Student: The target is a winged helix-turn-helix domain-containing protein from Streptosporangiaceae.

Target sequence: MSVGLDYDETRPKWRQVYAHVKERIRSGELPPRSKVSEHRLVAEYGVVRDTVRKALRALREDGYVYTEHGIGSFVAEENAWPDD

Starting antibody Fv: VH: EVQLVQSGAEVKKPGESLKISCKGSGYTSTSGITGWVRQMPGKGLEWMGVIFSFSLTTRYSPSFQGQVTISADKSISTAYLQWSSLKASDTAMYYCARAERYYDGSGSSYAFDVWGKGTTVTVSS VL: QSVLTQPPSASGTPGQRVTISCSGSSSNLGSDRVYWYQQLPGTAPKLFIYRGSERASGVPDRFSGSKSGTSASLAISGLRSEDEADYYCAARENAVTPGVFGTGTKVTVL

Modelled complex:
Amino acid sequence: MSVGLDYDETRPKWRQVYAHVKERIRSGELPPRSKVSEHRLVAEYGVVRDTVRKALRALREDGYVYTEHGIGSFVAEENAWPDD
Amino acid sequence: EVQLVQSGAEVKKPGESLKISCKGSGYTSTSGITGWVRQMPGKGLEWMGVIFSFSLTTRYSPSFQGQVTISADKSISTAYLQWSSLKASDTAMYYCARAERYYDGSGSSYAFDVWGKGTTVTVSS
Amino acid sequence: QSVLTQPPSASGTPGQRVTISCSGSSSNLGSDRVYWYQQLPGTAPKLFIYRGSERASGVPDRFSGSKSGTSASLAISGLRSEDEADYYCAARENAVTPGVFGTGTKVTVL
Repeated sequence: MSVGLDYDETRPKWRQVYAHVKERIRSGELPPRSKVSEHRLVAEYGVVRDTVRKALRALREDGYVYTEHGIGSFVAEENAWPDD
Repeated sequence: EVQLVQSGAEVKKPGESLKISCKGSGYTSTSGITGWVRQMPGKGLEWMGVIFSFSLTTRYSPSFQGQVTISADKSISTAYLQWSSLKASDTAMYYCARAERYYDGSGSSYAFDVWGKGTTVTVSS
Repeated sequence: QSVLTQPPSASGTPGQRVTISCSGSSSNLGSDRVYWYQQLPGTAPKLFIYRGSERASGVPDRFSGSKSGTSASLAISGLRSEDEADYYCAARENAVTPGVFGTGTKVTVL
């Protein structure tokens, strides 16, 4: 089973998850308005929920993800993404 | 250095199935995008579709949706292109191409900068 | 189905400038970056220009790309015999990866 990343143990996992999800968004693997689920990310990345929550918080703060209260979190439209 | 090695030339008859492969080496991440391109004899390049290595999500160009199957085996860094029933019109060169996920820039596209040498498929009765 | 249209051929003598056009629509070139690929006879395509104007590693500076509105252009200055190849533009359609290729232009060095 291929679970998670080849994590660098000297750096926080949540930063590595953040960076990887960002690339999936920018590549179109996770297109705008698609749902971003904590449960699915926990399973895909093989990390604890708090790690995913930290990464999602950073993604939201940077404009890659938005949350509709009571509905869920979603990939933001491309015009909301920061310049790299 | 990222490299792609494609399976050998195929000579088939109409109605037969076929699965060709594209084995990668030297990948710098657990992710990336592998695409398949068709080039019919004397014609241009056509994107057929892509597969995202991390999630195994596939995206097909509209004219190829339902015509072929793209898949991958992540454990051996290999992508596949498959037909259930070949037609004479499937006679073409098939290239695989790779984009690593570490594309930097403001665009939302990947640069497909690594290509296999191609697999010739000939379908004739 | 969207198409990126290129002239089927272009030619020049050594040292001349050859320009290849790529015509699209708002759903591809109007909203996305253009890429250019060179395909030498009998070989796989090679990425030459990415992100509209960036040259790939090893690509001579006599190759340049530009884009305006729904059109893009590849220019080859100082044409050389080794530039004889097919050239394809490419862009995403409605942000869908991998997008579409242009119809291709055969460049002939006279």

Tutor: All structures and binding outcomes here are computed predictions, and none comes from an assay.

Student: Tell me what H:S108P does to affinity for the target.

Tutor: It sharply lowers predicted affinity. H: and L: mark the heavy and light chains, each numbered sequentially; unprefixed residues are the target's. H:S108 in CDR-H3 only grazes R26, yet with proline no reliable pose emerges, perhaps because its ring constrains the loop backbone.

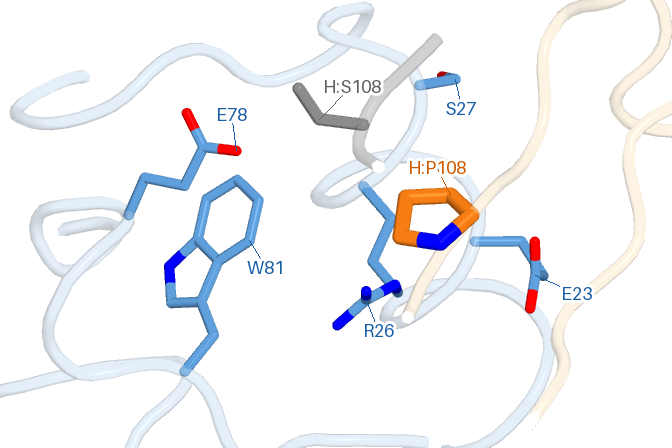
H:S108P overlaid on the parent pose near E23, R26 and S27, with the old side chain gray, the new one orange and target residues blue. Each close-up shows one of several predicted models, with close polar atoms joined by dashes; the text counts only contacts that most of the models share.

Student: Consider H:F54Y. Does it raise, lower or preserve binding?

Tutor: It lowers predicted binding greatly. H:F54 in CDR-H2 nestles against H20, R24, E44 and Y45. Tyrosine adds only a hydroxyl, but the complex becomes uncertain, suggesting a snug site with little tolerance for a polar tip.

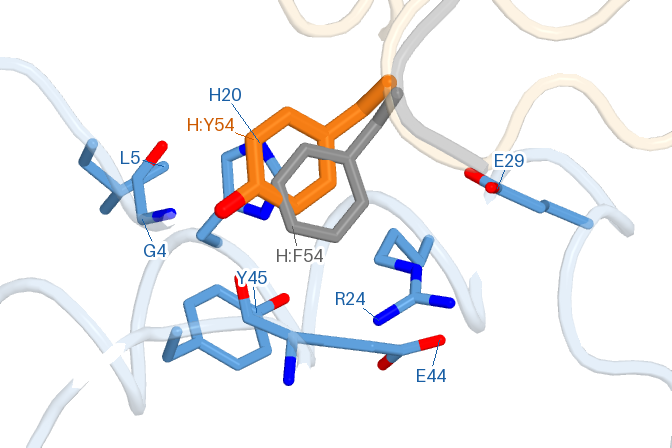
H:F54Y overlaid on the parent pose among H20, R24, E44 and Y45.

Student: Does H:R59W with H:S106H weaken or strengthen the grip?

Tutor: The modelled grip is far weaker. H:R59 in CDR-H2 hydrogen-bonds to the E29 backbone, while H:S106 in CDR-H3 has no lasting contact. The bulkier pair yields no dependable pose, and either replacement could be responsible.

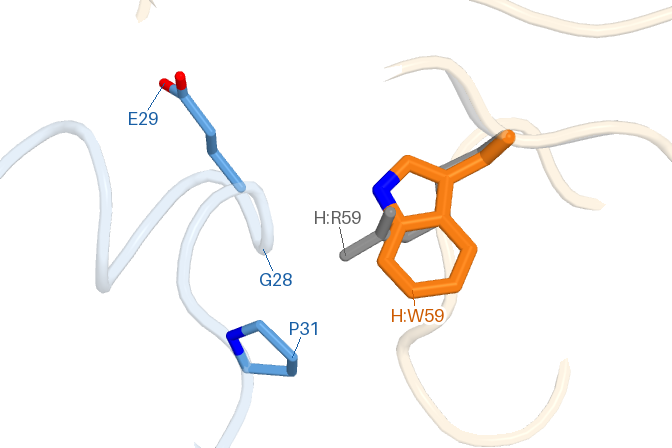
H:R59W overlaid on the parent pose near G28, E29 and P31.

Student: Rank L:E93V against the parent sequence.

Tutor: The variant is predicted to bind more strongly and becomes the parent sequence. Neither glutamate nor valine at this CDR-L3 position steadily touches the target, so contacts do not explain the gain.

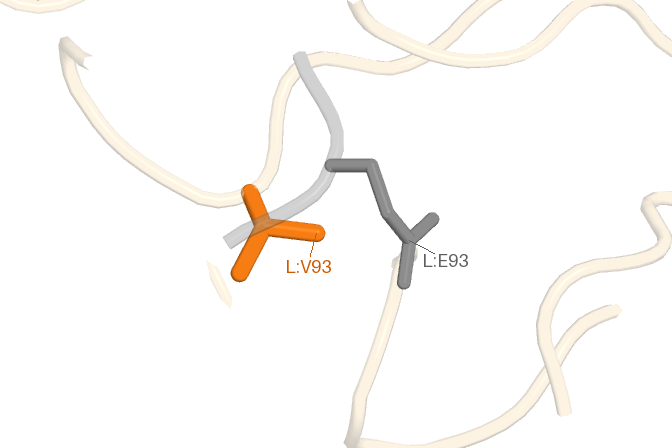
L:E93V, with no target residue close enough to draw.

Student: Predict which way H:F54S with H:S108Y shifts affinity.

Tutor: Steeply downward, by prediction, with no credible pose. Serine removes the ring lying against H20, R24, E44 and Y45, a plausible cause, though tyrosine also adds bulk where H:S108 has no stable contact.

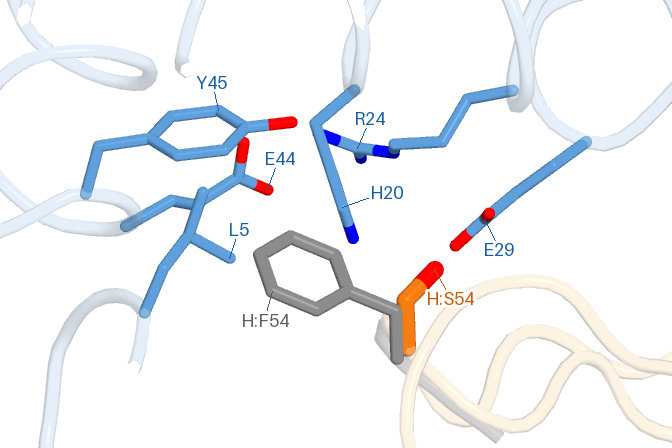
H:F54S overlaid on the parent pose among H20, R24, E44 and Y45.

Student: What do H:R101F and H:Y103L together do to affinity?

Tutor: They raise predicted affinity, and both are carried forward. In CDR-H3, H:R101 merely brushes E23 and H:Y103 makes no consistent contact. Now H:F101 lies against H20, E23, R24 and S27, while H:L103 meets L5, Q16 and H20 and hydrogen-bonds through its backbone to R11. L:R33 also gains a salt bridge with E78. Nonpolar packing along this helix probably helps, but neither replacement can claim sole credit.

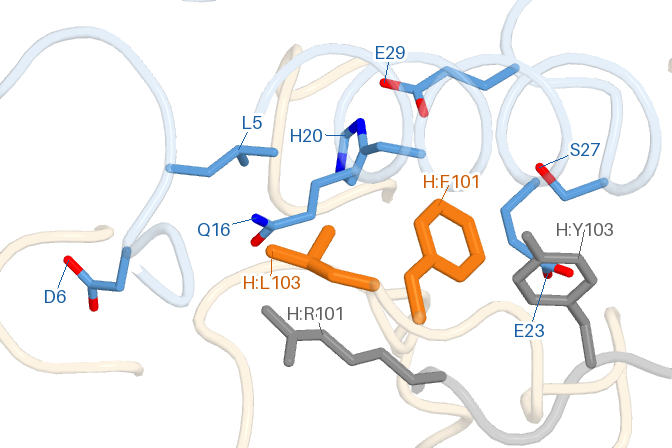
H:R101F and H:Y103L near L5, Q16, H20, E23 and S27, with the old binder overlaid on the new pose.

Student: Consider H:D104G with L:R92D. Is binding raised, lowered or preserved?

Tutor: Lowered, in the prediction. H:D104 in CDR-H3 only skims R11, and glycine loses even that. L:R92 in CDR-L3 hydrogen-bonds to the R26 and S27 backbone, whereas aspartate loses touch. It is short and cannot donate to backbone carbonyls, which may explain the drop, though glycine could contribute.

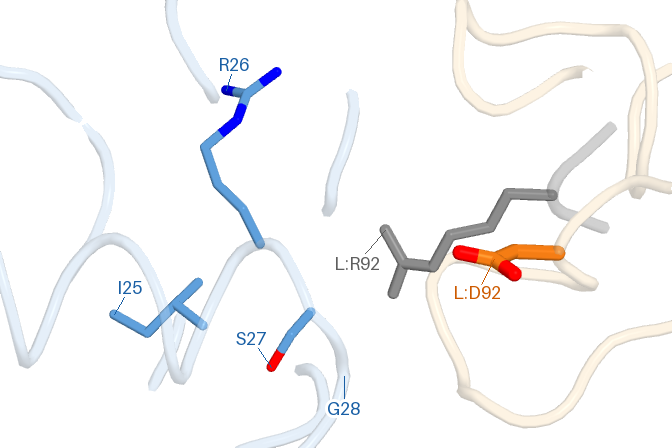
L:R92D beside I25, R26, S27 and G28.

Student: Does H:D104Y weaken or strengthen the grip?

Tutor: Neither; the computed grip is essentially unchanged, so the parent sequence stays. Tyrosine rests more fully on R11 than aspartate does, but H:L103 loses L5, R11 and Q16. The gain and losses may cancel.

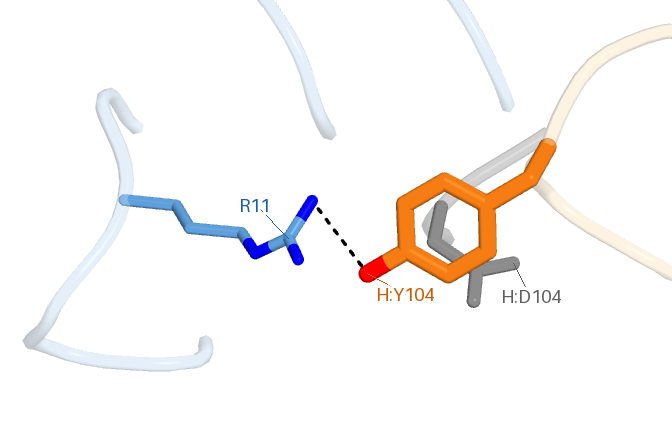
H:D104Y beside R11.

Student: Rank H:F54K with H:G105L against the parent sequence.

Tutor: The parent sequence is predicted to bind far more strongly; the variant finds no convincing pose. Lysine puts a flexible, charged chain where the ring meets R24 and its neighbors. Leucine may also restrict CDR-H3, where H:G105 just reaches A19.

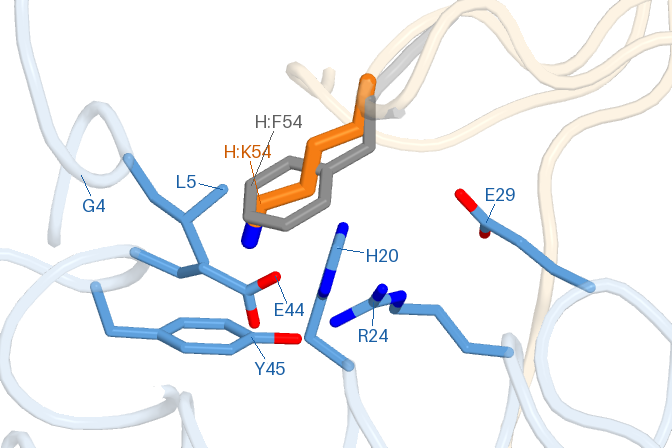
H:F54K overlaid on the parent pose among L5, H20, R24, E44 and Y45.

Student: Predict the direction for H:Y110F.

Tutor: Neither direction; expected affinity holds, and the replacement is not kept. This CDR-H3 residue loses its hydroxyl and its packing on S27, but H:Y102 and H:S109 gain contacts with E23, possibly compensating.

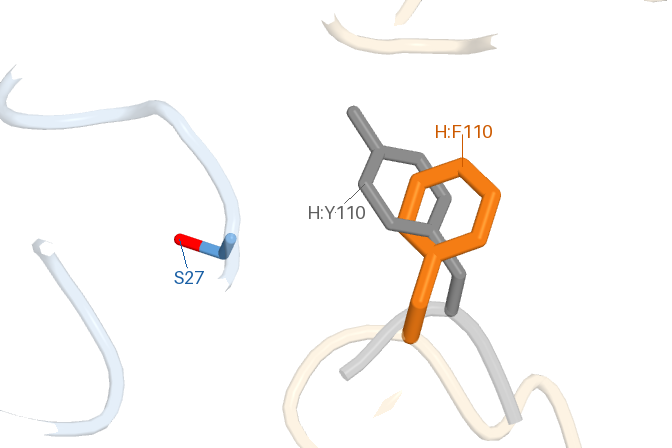
H:Y110F beside S27.

Student: Tell me what H:S31N with H:S55A does to affinity.

Tutor: It lowers predicted affinity. At H:31 in CDR-H1, asparagine keeps serine's hydrogen bond and packing with H20. In CDR-H2, alanine forfeits the hydrogen bonds H:S55 makes to E29. That missing hydroxyl is the likelier cause, although it is not isolated and other contacts also slip.

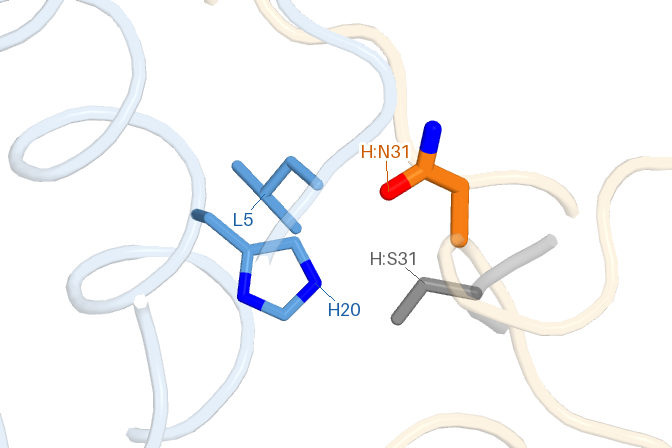
H:S31N near L5 and H20.

Student: Consider L:A95P. What happens to binding?

Tutor: Predicted binding is preserved, and the parent sequence stands. Alanine and proline both sit against P32, so this CDR-L3 position seems to accept either small nonpolar side chain.

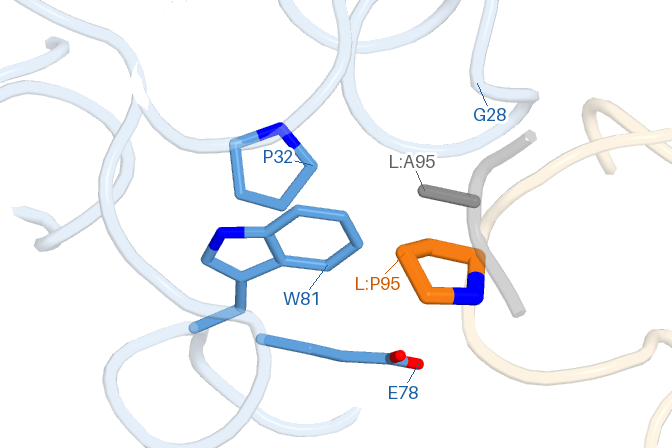
L:A95P near G28, P32, E78 and W81.

Student: Does H:L103F weaken or strengthen the grip?

Tutor: It weakens the modelled grip. Phenylalanine keeps H20 but trades leucine's L5, R11 and Q16 contacts for A19 and E23. H:F54 also loses L5, and H:F101 loses H20. The rigid ring seems to fit less well than a branched chain.

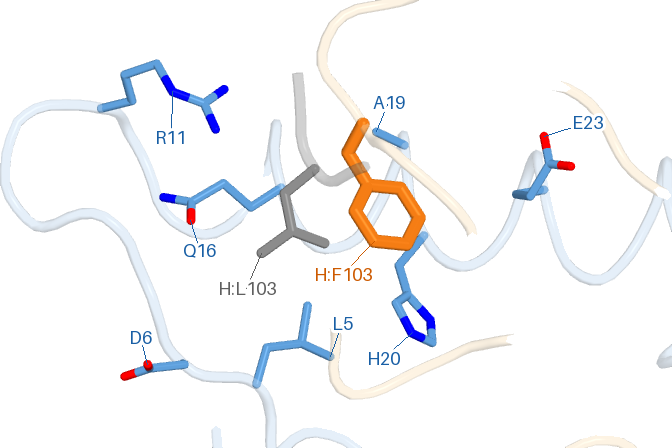
H:L103F among L5, R11, Q16, A19, H20 and E23.

Student: Rank H:L103Y with H:S109Q against the parent sequence.

Tutor: The parent sequence wins by a wide predicted margin. Tyrosine retains only H20, echoing the trouble with a ring here. Further along CDR-H3, glutamine loses serine's hydrogen bond to E23 and packing on S27. Both may cost something.

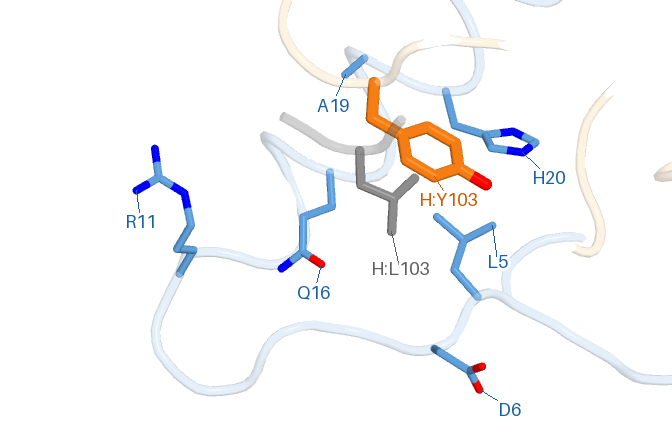
H:L103Y among L5, R11, Q16, A19 and H20.

Student: Predict how H:F54L with H:R59K shifts affinity.

Tutor: Far downward, the prediction says. Leucine leaves phenylalanine's site and touches V3 instead, so hydrophobicity alone seems insufficient. Lysine keeps arginine's charge but loses its hydrogen bonds to the G28 and E29 backbone, which may add to the damage.

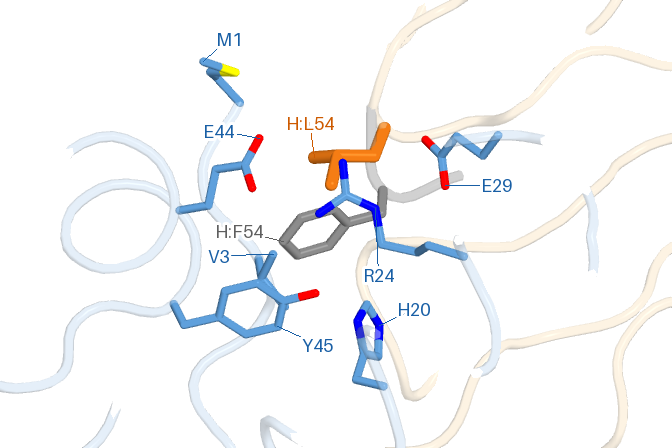
H:F54L near V3, H20, R24, E44 and Y45.

Student: What does H:S31D with L:V96N do to affinity?

Tutor: It greatly lowers predicted affinity, leaving no trustworthy pose. Aspartate adds charge where serine bonds to H20, on an already acidic target. Asparagine makes the CDR-L3 contact with P31 polar. Either could be the problem.

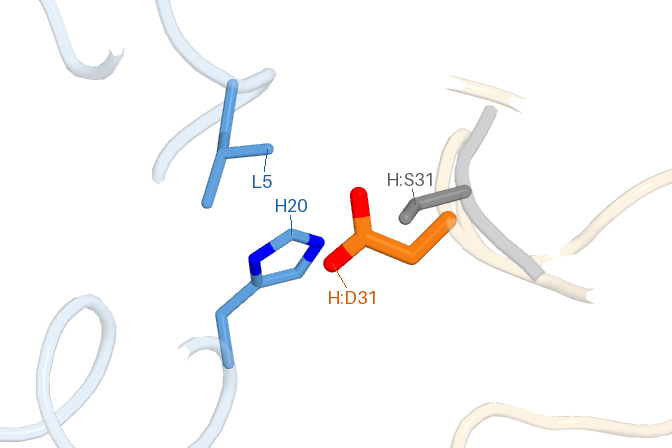
H:S31D overlaid on the parent pose near L5 and H20.

Student: Consider H:R59N with L:R92Y. Does it raise, lower or preserve binding?

Tutor: It raises predicted binding, and both replacements are kept. Asparagine gives up arginine's bonds to the G28 and E29 backbone, scarcely reaching G28. Tyrosine loses the R26 bond but still packs on S27 and bonds to its backbone. The pose shifts: H:L103 leaves L5 and R11 and gains E23, to which H:S108 and H:Y110 now hydrogen-bond. That rearrangement may account for the gain, which cannot be assigned to either replacement alone.

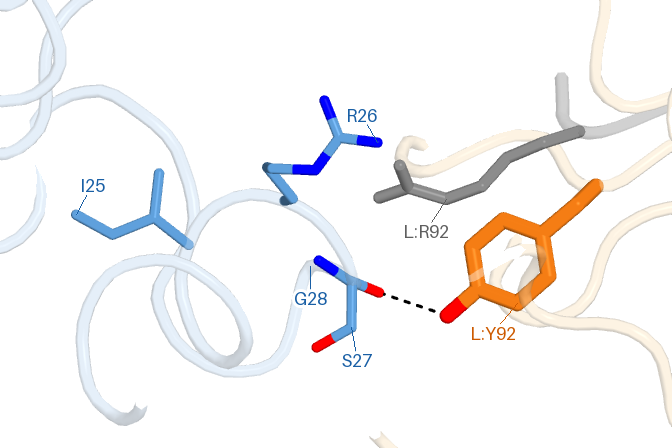
L:R92Y beside I25, R26, S27 and G28.

Student: Which design is best overall?

Tutor: This variant, carrying H:R59N, H:R101F, H:Y103L, L:R92Y and L:E93V. It has a confidently modelled interface and far stronger predicted binding than the start.

Its sequence: VH: EVQLVQSGAEVKKPGESLKISCKGSGYTSTSGITGWVRQMPGKGLEWMGVIFSFSLTTNYSPSFQGQVTISADKSISTAYLQWSSLKASDTAMYYCARAEFYLDGSGSSYAFDVWGKGTTVTVSS VL: QSVLTQPPSASGTPGQRVTISCSGSSSNLGSDRVYWYQQLPGTAPKLFIYRGSERASGVPDRFSGSKSGTSASLAISGLRSEDEADYYCAAYVNAVTPGVFGTGTKVTVL

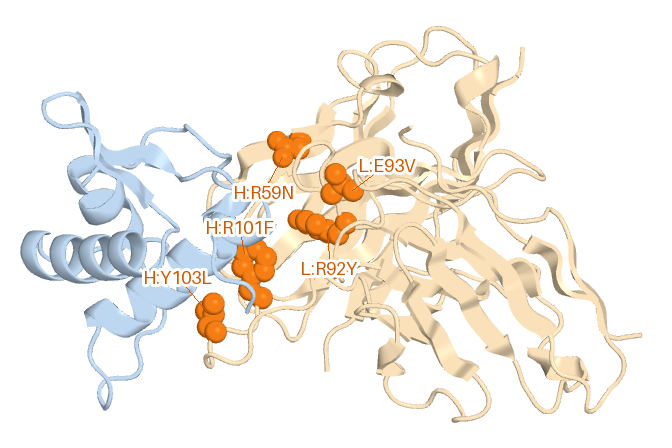
The whole final complex, with the target pale blue, the binder pale orange and side chains that differ from the start as orange spheres.

Student: What does this target want from a binder?

Tutor: The predictions favor covering the helix from H20 to S27 and the loop through E29. They favor phenylalanine at H:54 against H20, R24, E44 and Y45, with phenylalanine at H:101 and leucine at H:103 along the helix. Hydroxyls supply hydrogen bonds: H:S55 to E29, and H:S108 and H:Y110 to E23, although the H:110 hydroxyl is dispensable in the earlier pose. The exposed R26 and S27 backbone suits hydrogen-bond donors such as L:R33, L:Y92 and L:N94. Valine is favored over glutamate at L:93, for unclear reasons.

The predictions disfavor every tested replacement of H:F54, aromatic rings at H:103 and proline at H:108. More tentatively, since these come only in pairs, they argue against aspartate at H:31 or L:92, alanine at H:55 and glutamine at H:109.